# Mutating a nanobody against a tRNA-binding domain

The target is the tRNA-binding domain of Methanosarcina acetivorans methionine–tRNA ligase: DFAKLDIRVGKVLFVEPVKKSRKLLRVEVDIGEEKPRQLVAGMASYYTSEELVGKYVVVLANLKPAKLCGVESNGMMLAADDGGAIVAALMPDKEIKPGSRIR

The starting binder is a nanobody: EVQLVESGGGVVQPGGSLRLSCAASGFTSSIDVMYWYRQAAGIERELIASISRSGWALYVDSVKGRFTISRDNSENTMYLQMNSLRAEDTGLYYCAATVNRRRSGRPTFYWGQGTLVTVSS

The two are predicted to dock like this:
């Protein structure tokens, strides 16, 4: 059942706040595909663009596309949530090639 | 000594063009992603464009179609061609860059000093 999820390491290339939202970030990630993948993540209260760009994150890549505040999201950046006070993005302990599969 | 040095800022009329340059020196590892940020008076610095080592260029919506980011990896230099400039493009433009360390998921982020762009009549 876990094998049905397409979870990969992604390198964050670009982050900007989503207009008209206090909670959403538009994030472009390299997950080993021919073009960067656009995600929308509810992390603006926890991260600035400077804190995320260049980092390696964990991406669930096989979700149906969705629009959030008019911005298309083609996956989910995974994070741990302690019930509202802290949200922490999952990151590999060591640098690894973007697109590496989580198993 | 790692340095990022911006140049090319100046005063230009609305509708005009400027080309900014960012020269990187002192890096012992390959520069990964390079960025342009800008800061208008009284506002936090904002990311406006990035370019990966492989050449993927990414932009905020407000500059798409008007600004073009590029880089020359052999010279460790990045450029921002700014066309159709508007008054709201006025600000201090910063170059930034990341270098990945192979033993860490936390890249090192470096900043330049900024070059001033003023768009006014």

The site centres on the target's strand residues L13 and F14, with P36, V53 and Y56 offering more surface to pack against. Charged target residues, including K11, R26, E28, E50 and E95, lie around them. The nanobody engages this face with its framework and all three binding loops, CDR1, CDR2 and CDR3.

All structures and binding outcomes here are computed, not measured. Numbering runs sequentially along each chain, without an antibody scheme. Each round mutates the parent, meaning the best design so far.

## Round 1: S50M and W56Y

In CDR2, S50 hydrogen-bonds to the backbone of target L13, while W56 lies against target L13, D30, E34, K35 and P36. Does the S50M/W56Y variant outperform the parent?

Prediction: No, it binds far worse in the model and is dropped.

No reliable pose emerges. Methionine lacks serine's hydroxyl and tyrosine covers less surface than tryptophan, so either could be responsible.

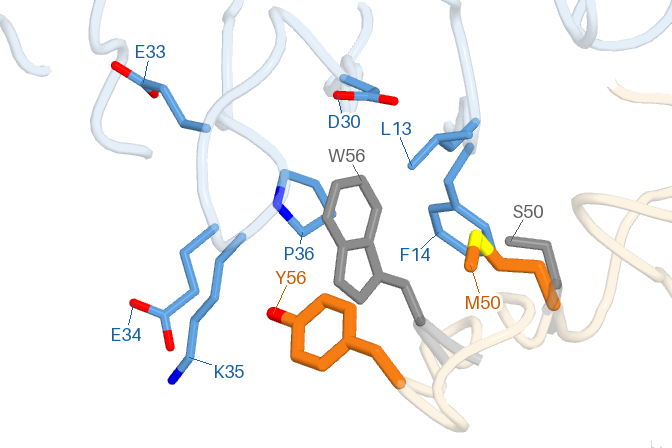
W56Y and S50M near target L13, F14 and P36, with old side chains gray, new ones orange and target residues blue. These views use one predicted model apiece and draw its polar contacts as dashes; a bond that most other predictions lack is treated as absent in the text.

## Round 2: D32W and Y59W

D32 in CDR1 forms a salt bridge with target K11, and the backbone of Y59 in CDR2 hydrogen-bonds to target R26. Do D32W and Y59W make the association less stable?

Prediction: Yes, it is expected to be much less stable. The parent stays.

The binder cannot be placed with confidence. Losing the charge pair may hurt, as may fitting in two bulky rings.

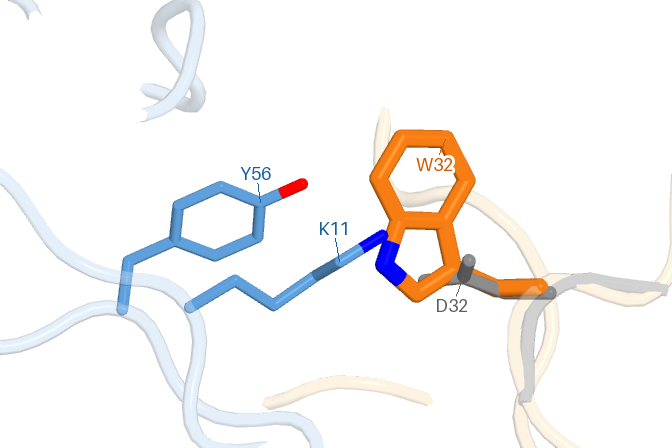
D32W with target K11 and Y56.

## Round 3: S50K and R102M

S50 bonds to the backbone of target L13, and R102 in CDR3 uses its own backbone to bond to target E95. What's the verdict on S50K with R102M?

Prediction: Unfavourable, with far weaker computed binding. Neither is kept.

Again there is no dependable pose. Position 50 may lack room for a long side chain, though R102M could also contribute.

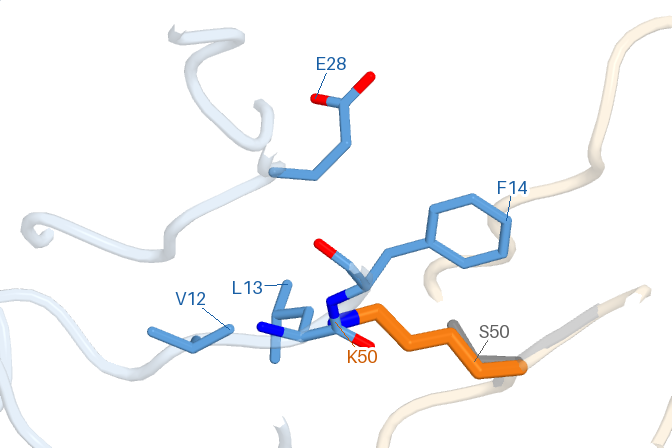
S50K with target V12, L13, F14 and E28.

## Round 4: L58F and N100R

L58 in CDR2 nestles among target L13, F14, E28 and P36. N100 in CDR3 touches and hydrogen-bonds to target Y56. Is L58F/N100R better, worse or the same as the parent?

Prediction: Far worse in modelled binding, so the parent stands.

With no trustworthy pose, the cause is uncertain. Phenylalanine might crowd leucine's niche, or arginine might overshoot asparagine's partner.

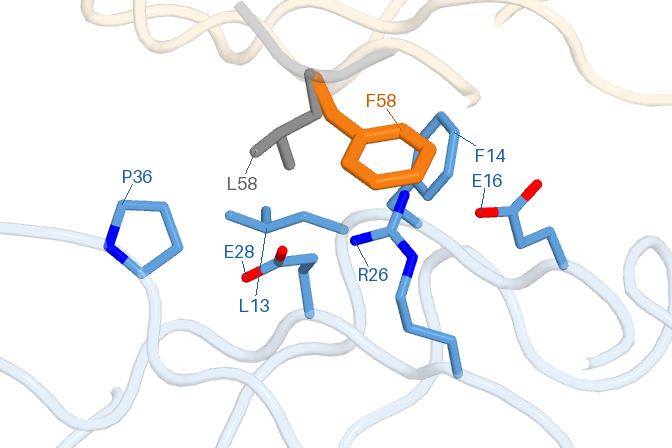
L58F among target L13, F14, E28 and P36.

## Round 5: R102L

R102 holds target E95 through a backbone hydrogen bond. After R102L swaps its charged side chain for a hydrophobic one, does the nanobody bind more or less avidly?

Prediction: Apparently neither; computed binding looks about the same. The parent is retained.

The pose shifts and L102 meets target V71. Meanwhile, N100 loses its bond to target Y56, and binder P107 leaves target G54 and K55. The gain and losses may cancel.

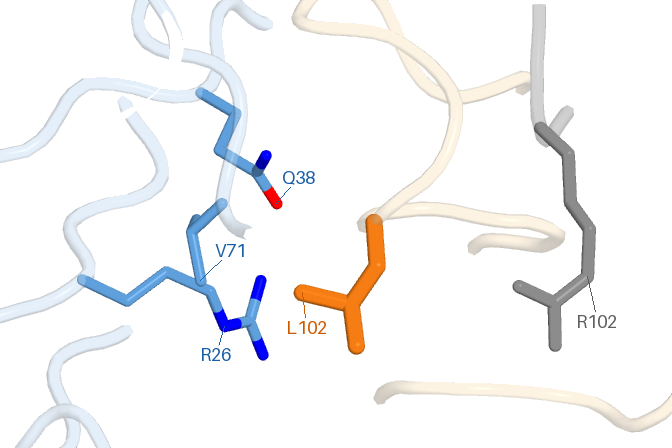
R102L with target R26, Q38 and V71.

## Round 6: R101H and R103G

These CDR3 arginines only graze the target, R101 at E95 and R103 at D93. Is it fair to say that R101H/R103G outperforms the parent?

Prediction: Yes, it is expected to bind better and becomes the new parent.

H101 still just brushes target E95, but the backbones of G103 and neighbouring S104 now hydrogen-bond to that residue. Binder F109 gains contact with target E50 as binder Y37 loses it. Shedding long side chains may let the loop settle closer, though neither mutation is tested alone.

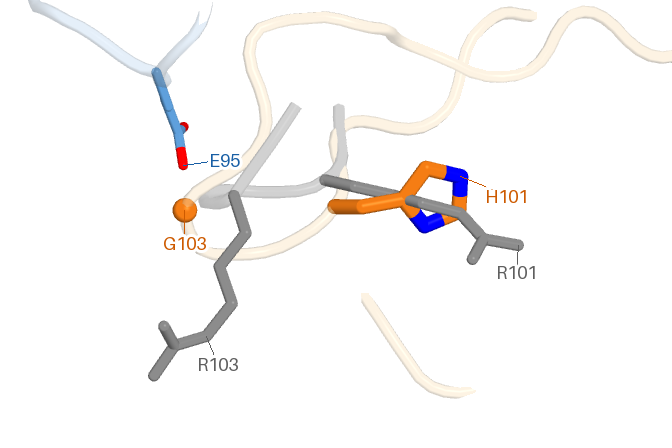
R103G and R101H beside target E95.

## Round 7: N100R and G103R

N100 rests against target Y56 and bonds to it, while the G103 backbone bonds to target E95. Do N100R and G103R destabilize the association?

Prediction: Yes, the modelled association is less stable. Both are discarded.

The binder adopts another pose. R100 forms a salt bridge with target E28 and a hydrogen bond with target Q38, but sits near the positive target R26. R103 has no lasting contact. The new pairings apparently fail to make up for the old arrangement.

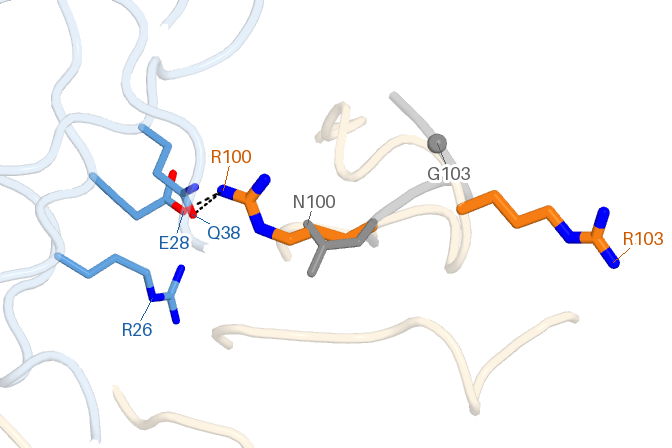
N100R and G103R with target R26, E28 and Q38.

## Round 8: S52D and G103A

S52 in CDR2 lightly touches target L13, and G103 makes its backbone bond to target E95. How do S52D and G103A fare?

Prediction: Unfavourably, with much weaker binding expected. The parent stays.

Neither new residue holds a steady contact, and binder S104 loses its backbone bond to target E95. Alanine may reshape the loop, or aspartate's charge may be unwelcome near a hydrophobic patch.

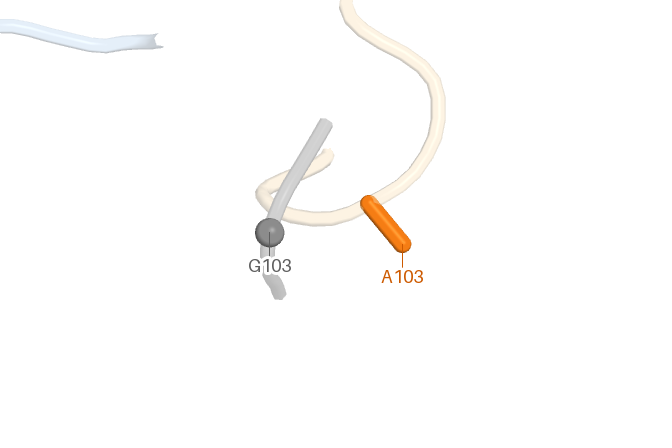
G103A, with no target residue close enough to be drawn.

## Round 9: D32T and L58F

D32 pairs with target K11, while L58 fits against target L13, F14 and E28. Do D32T and L58F leave binding better, worse or the same?

Prediction: Far worse, by computation. Neither carries forward.

No convincing pose is found. Both variants containing L58F fare badly, suggesting that the ring fits poorly, but threonine also removes the charge needed for the salt bridge.

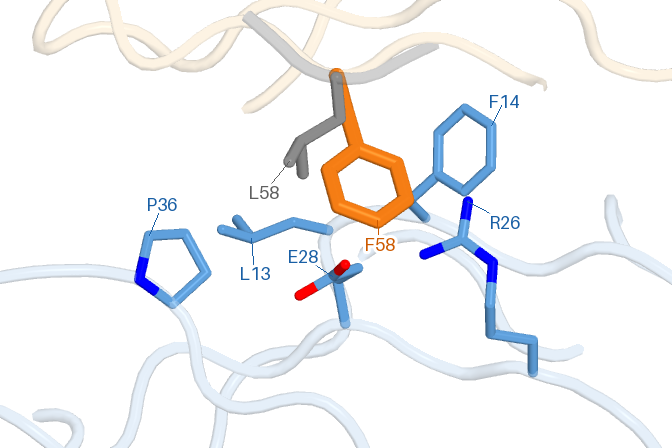
L58F near target L13, F14, R26, E28 and P36.

## Round 10: L58V and R102L

L58 contacts target L13, F14 and E28, and in this parent R102 only skims target E95. After L58V and R102L, is binding more or less avid?

Prediction: Less avid, the model suggests, so the parent remains.

In a different pose, V58 touches target F14, E50 and V53, and L102 has no consistent partner. Since R102L alone is about neutral in the earlier parent, suspicion falls on valine's shorter reach.

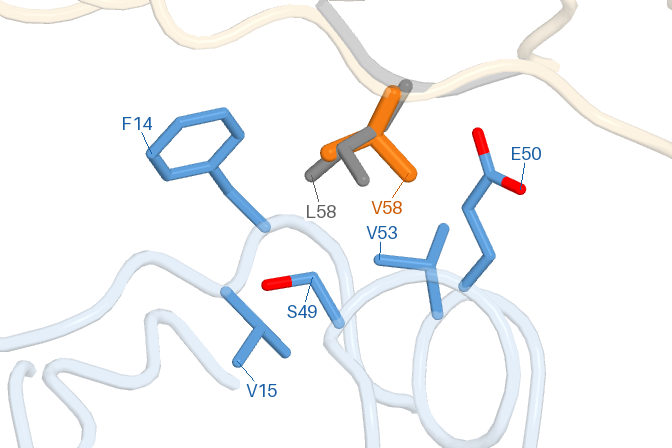
L58V with target F14, E50 and V53.

## Round 11: W56H and T98W

W56 spans target L13, D30 and E34 through P36. T98 in CDR3 sits against target G54. Does W56H/T98W bind better than the parent?

Prediction: No, it is expected to fall far short and is set aside.

The binder reorients. H56 merely grazes target F14, V15 and S49, while W98 hydrogen-bonds to target E28 and leans on target P36. A smaller ring at 56, extra bulk at 98, or both may disrupt the earlier fit.

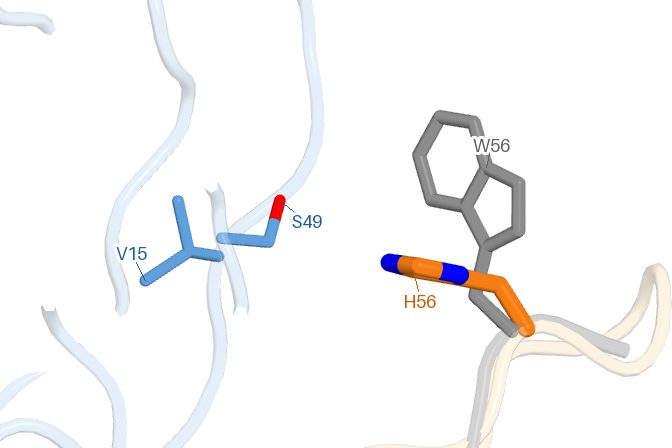
W56H with target V15 and S49.

## Round 12: V33I and G105N

V33 in CDR1 scarcely reaches target L13. G105 in CDR3 shares a backbone-to-backbone hydrogen bond with target D93. Do V33I and G105N make the complex less stable?

Prediction: No, its computed stability rises. This is the new parent.

I33, one carbon larger, now packs against target L13. N105 keeps the backbone bond, adds hydrogen bonds to the backbones of target Y56 and P92, and rests against target Y56 and K94. Two bonds disappear, from binder Y35 to target G54 and from binder N100 to target Y56. Both mutations plausibly fill unused space, so the credit cannot be divided.

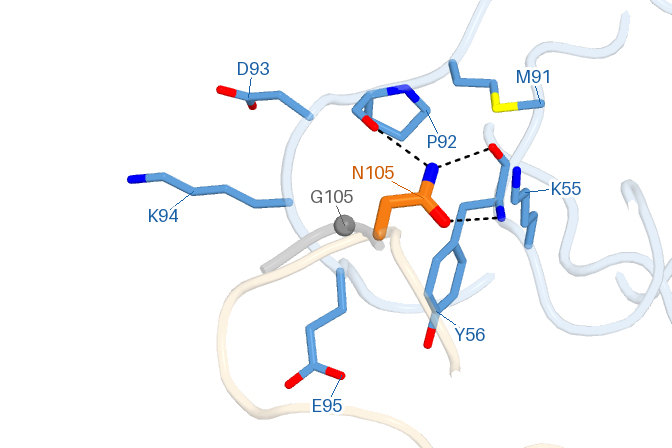
G105N with target Y56, P92, D93 and K94.

## Round 13: S54N and W56S

S54 in CDR2 has no regular partner, whereas W56 covers target L13, D30, K35 and P36. Is S54N/W56S better than the parent, worse or the same?

Prediction: Far worse in modelled binding. The parent is kept.

Neither new side chain engages the target steadily. Binder S50 gains contact with target F14, but L58 loses target P36 and Y59 loses its bond to target R26. Removing the broad tryptophan ring probably loosens this stretch of CDR2, although S54N may play a part.

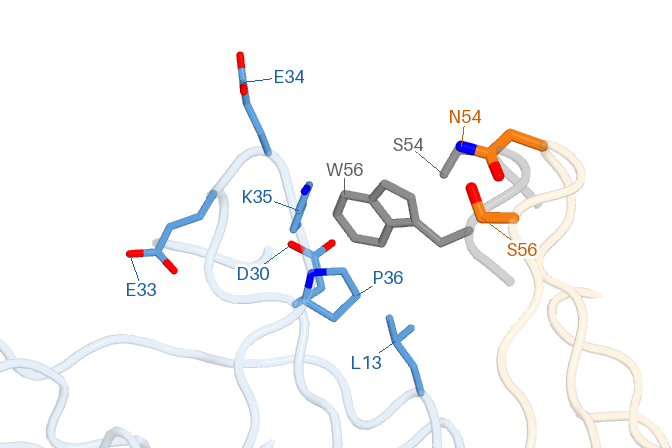
W56S and S54N with target L13, D30, K35 and P36.

## Round 14: Y35M

Y35 in CDR1 rests on target V53. After Y35M, does the nanobody bind more or less avidly?

Prediction: More avidly, it seems from the model. The variant becomes the parent.

M35 keeps the contact with target V53, and binder I33 joins it as F109 withdraws. In the framework, L47 reaches target S49 and W111 gains a hydrogen bond to target E50. A slimmer, flexible hydrophobic side chain may allow its neighbours to seat better.

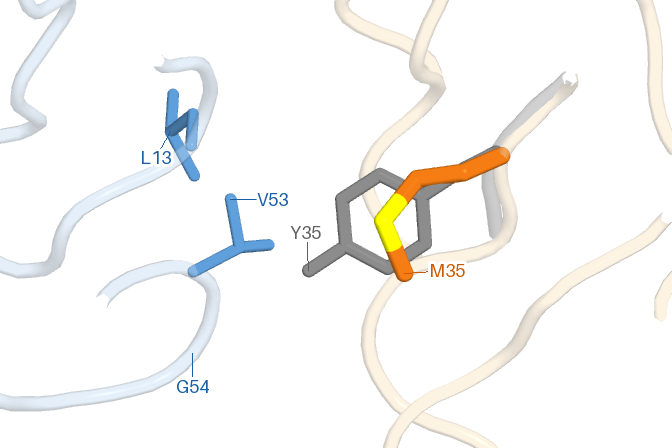
Y35M with target L13, V53 and G54.

## Round 15: W56R and Y59L

W56 lies across target L13, D30, K35 and P36, and the Y59 backbone bonds to target R26. Does W56R/Y59L outperform the parent?

Prediction: No, it underperforms in computed binding and is dropped.

R56 retains target P36 and bonds to the backbone of target E34. L59 only brushes target F14, the bond to target R26 is gone, and binder V60 loses target E16. Arginine may replace only part of tryptophan's packing, but the losses around position 59 could matter too.

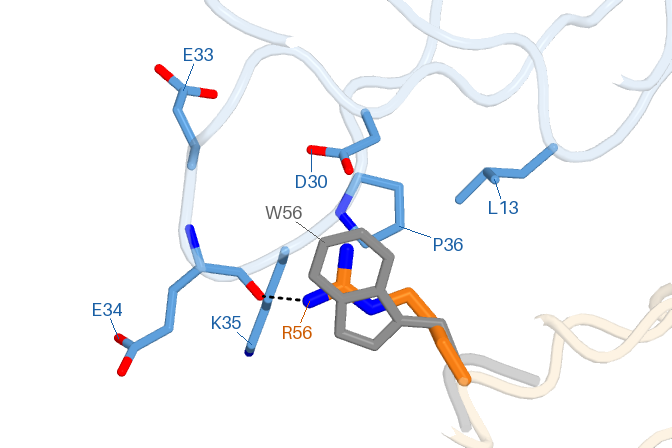
W56R with target L13, E34 and P36.

## Round 16: G103N

In this parent, G103 makes only glancing contact with target D93, K94 and E95. Does G103N make the association less stable?

Prediction: No, modelled stability is about the same. Glycine stays.

N103 touches the same residues just as lightly. Binder N100 regains its bond to target Y56 and P107 meets target G54, without evident benefit. Glycine therefore seems dispensable here.

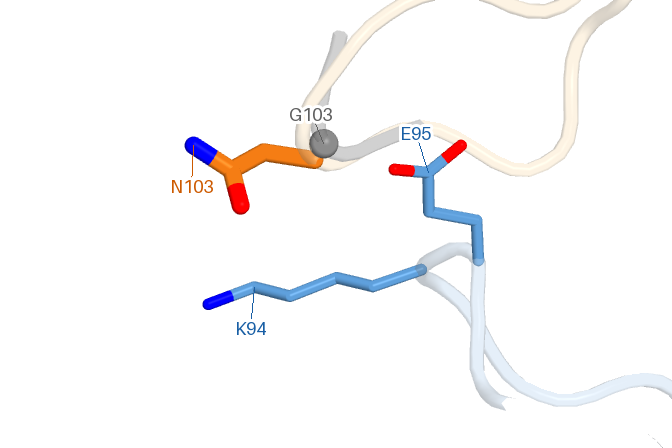
G103N beside target K94 and E95.

## Round 17: M35Y and W56S

M35 sits on target V53, and W56 covers target L13, D30, K35 and P36. What's the verdict on M35Y with W56S?

Prediction: Unfavourable, with far weaker binding expected. The parent stands.

No pose is reliable enough to interpret. The pair reverses a helpful mutation and removes a broad contact, so both changes probably cost something.

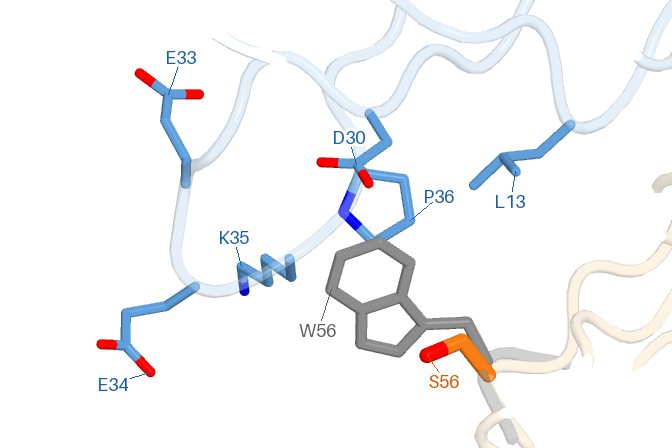
W56S with target L13, D30, K35 and P36.

## The resulting design

The best design comes from round 14 and carries V33I, Y35M, R101H, R103G and G105N. It has a confidently modelled interface and is predicted to bind far better than the start.

Its sequence is: EVQLVESGGGVVQPGGSLRLSCAASGFTSSIDIMMWYRQAAGIERELIASISRSGWALYVDSVKGRFTISRDNSENTMYLQMNSLRAEDTGLYYCAATVNHRGSNRPTFYWGQGTLVTVSS

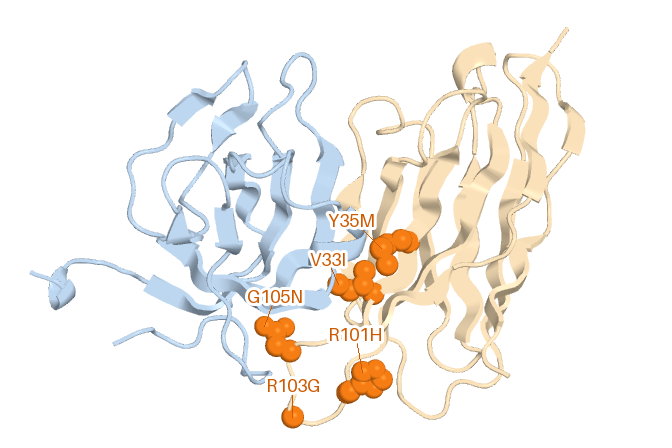
The whole final complex, with the target pale blue, the binder pale orange and side chains that differ from the start as orange spheres.

## What this target wants

The predictions favour preserving CDR2's fit over target L13, F14 and P36: a small hydrogen-bonding serine at binder position 50, a broad tryptophan at 56 and leucine at 58. They also favour keeping the acidic D32 opposite target K11 and the Y59 backbone bond to target R26. These positions are only changed in double mutants, so their individual importance is inferred.

The predicted gains come from around that core. In CDR1, medium-sized hydrophobic side chains, I33 and M35, suit target L13 and V53. In CDR3, the compact, polar N105 finds backbone partners at target Y56, P92 and D93. Binder F109 and W111 complete the interface at target E50.

Binder positions 102 and 103 each tolerate a single substitution with little predicted effect. The changes to avoid, on this evidence, are lengthening residue 50, replacing the tryptophan at 56, resizing 58, removing the charge at 32 and putting arginine at 100. New contacts that come with a different pose bring no predicted gain here, so the better prospect is to refine the existing fit.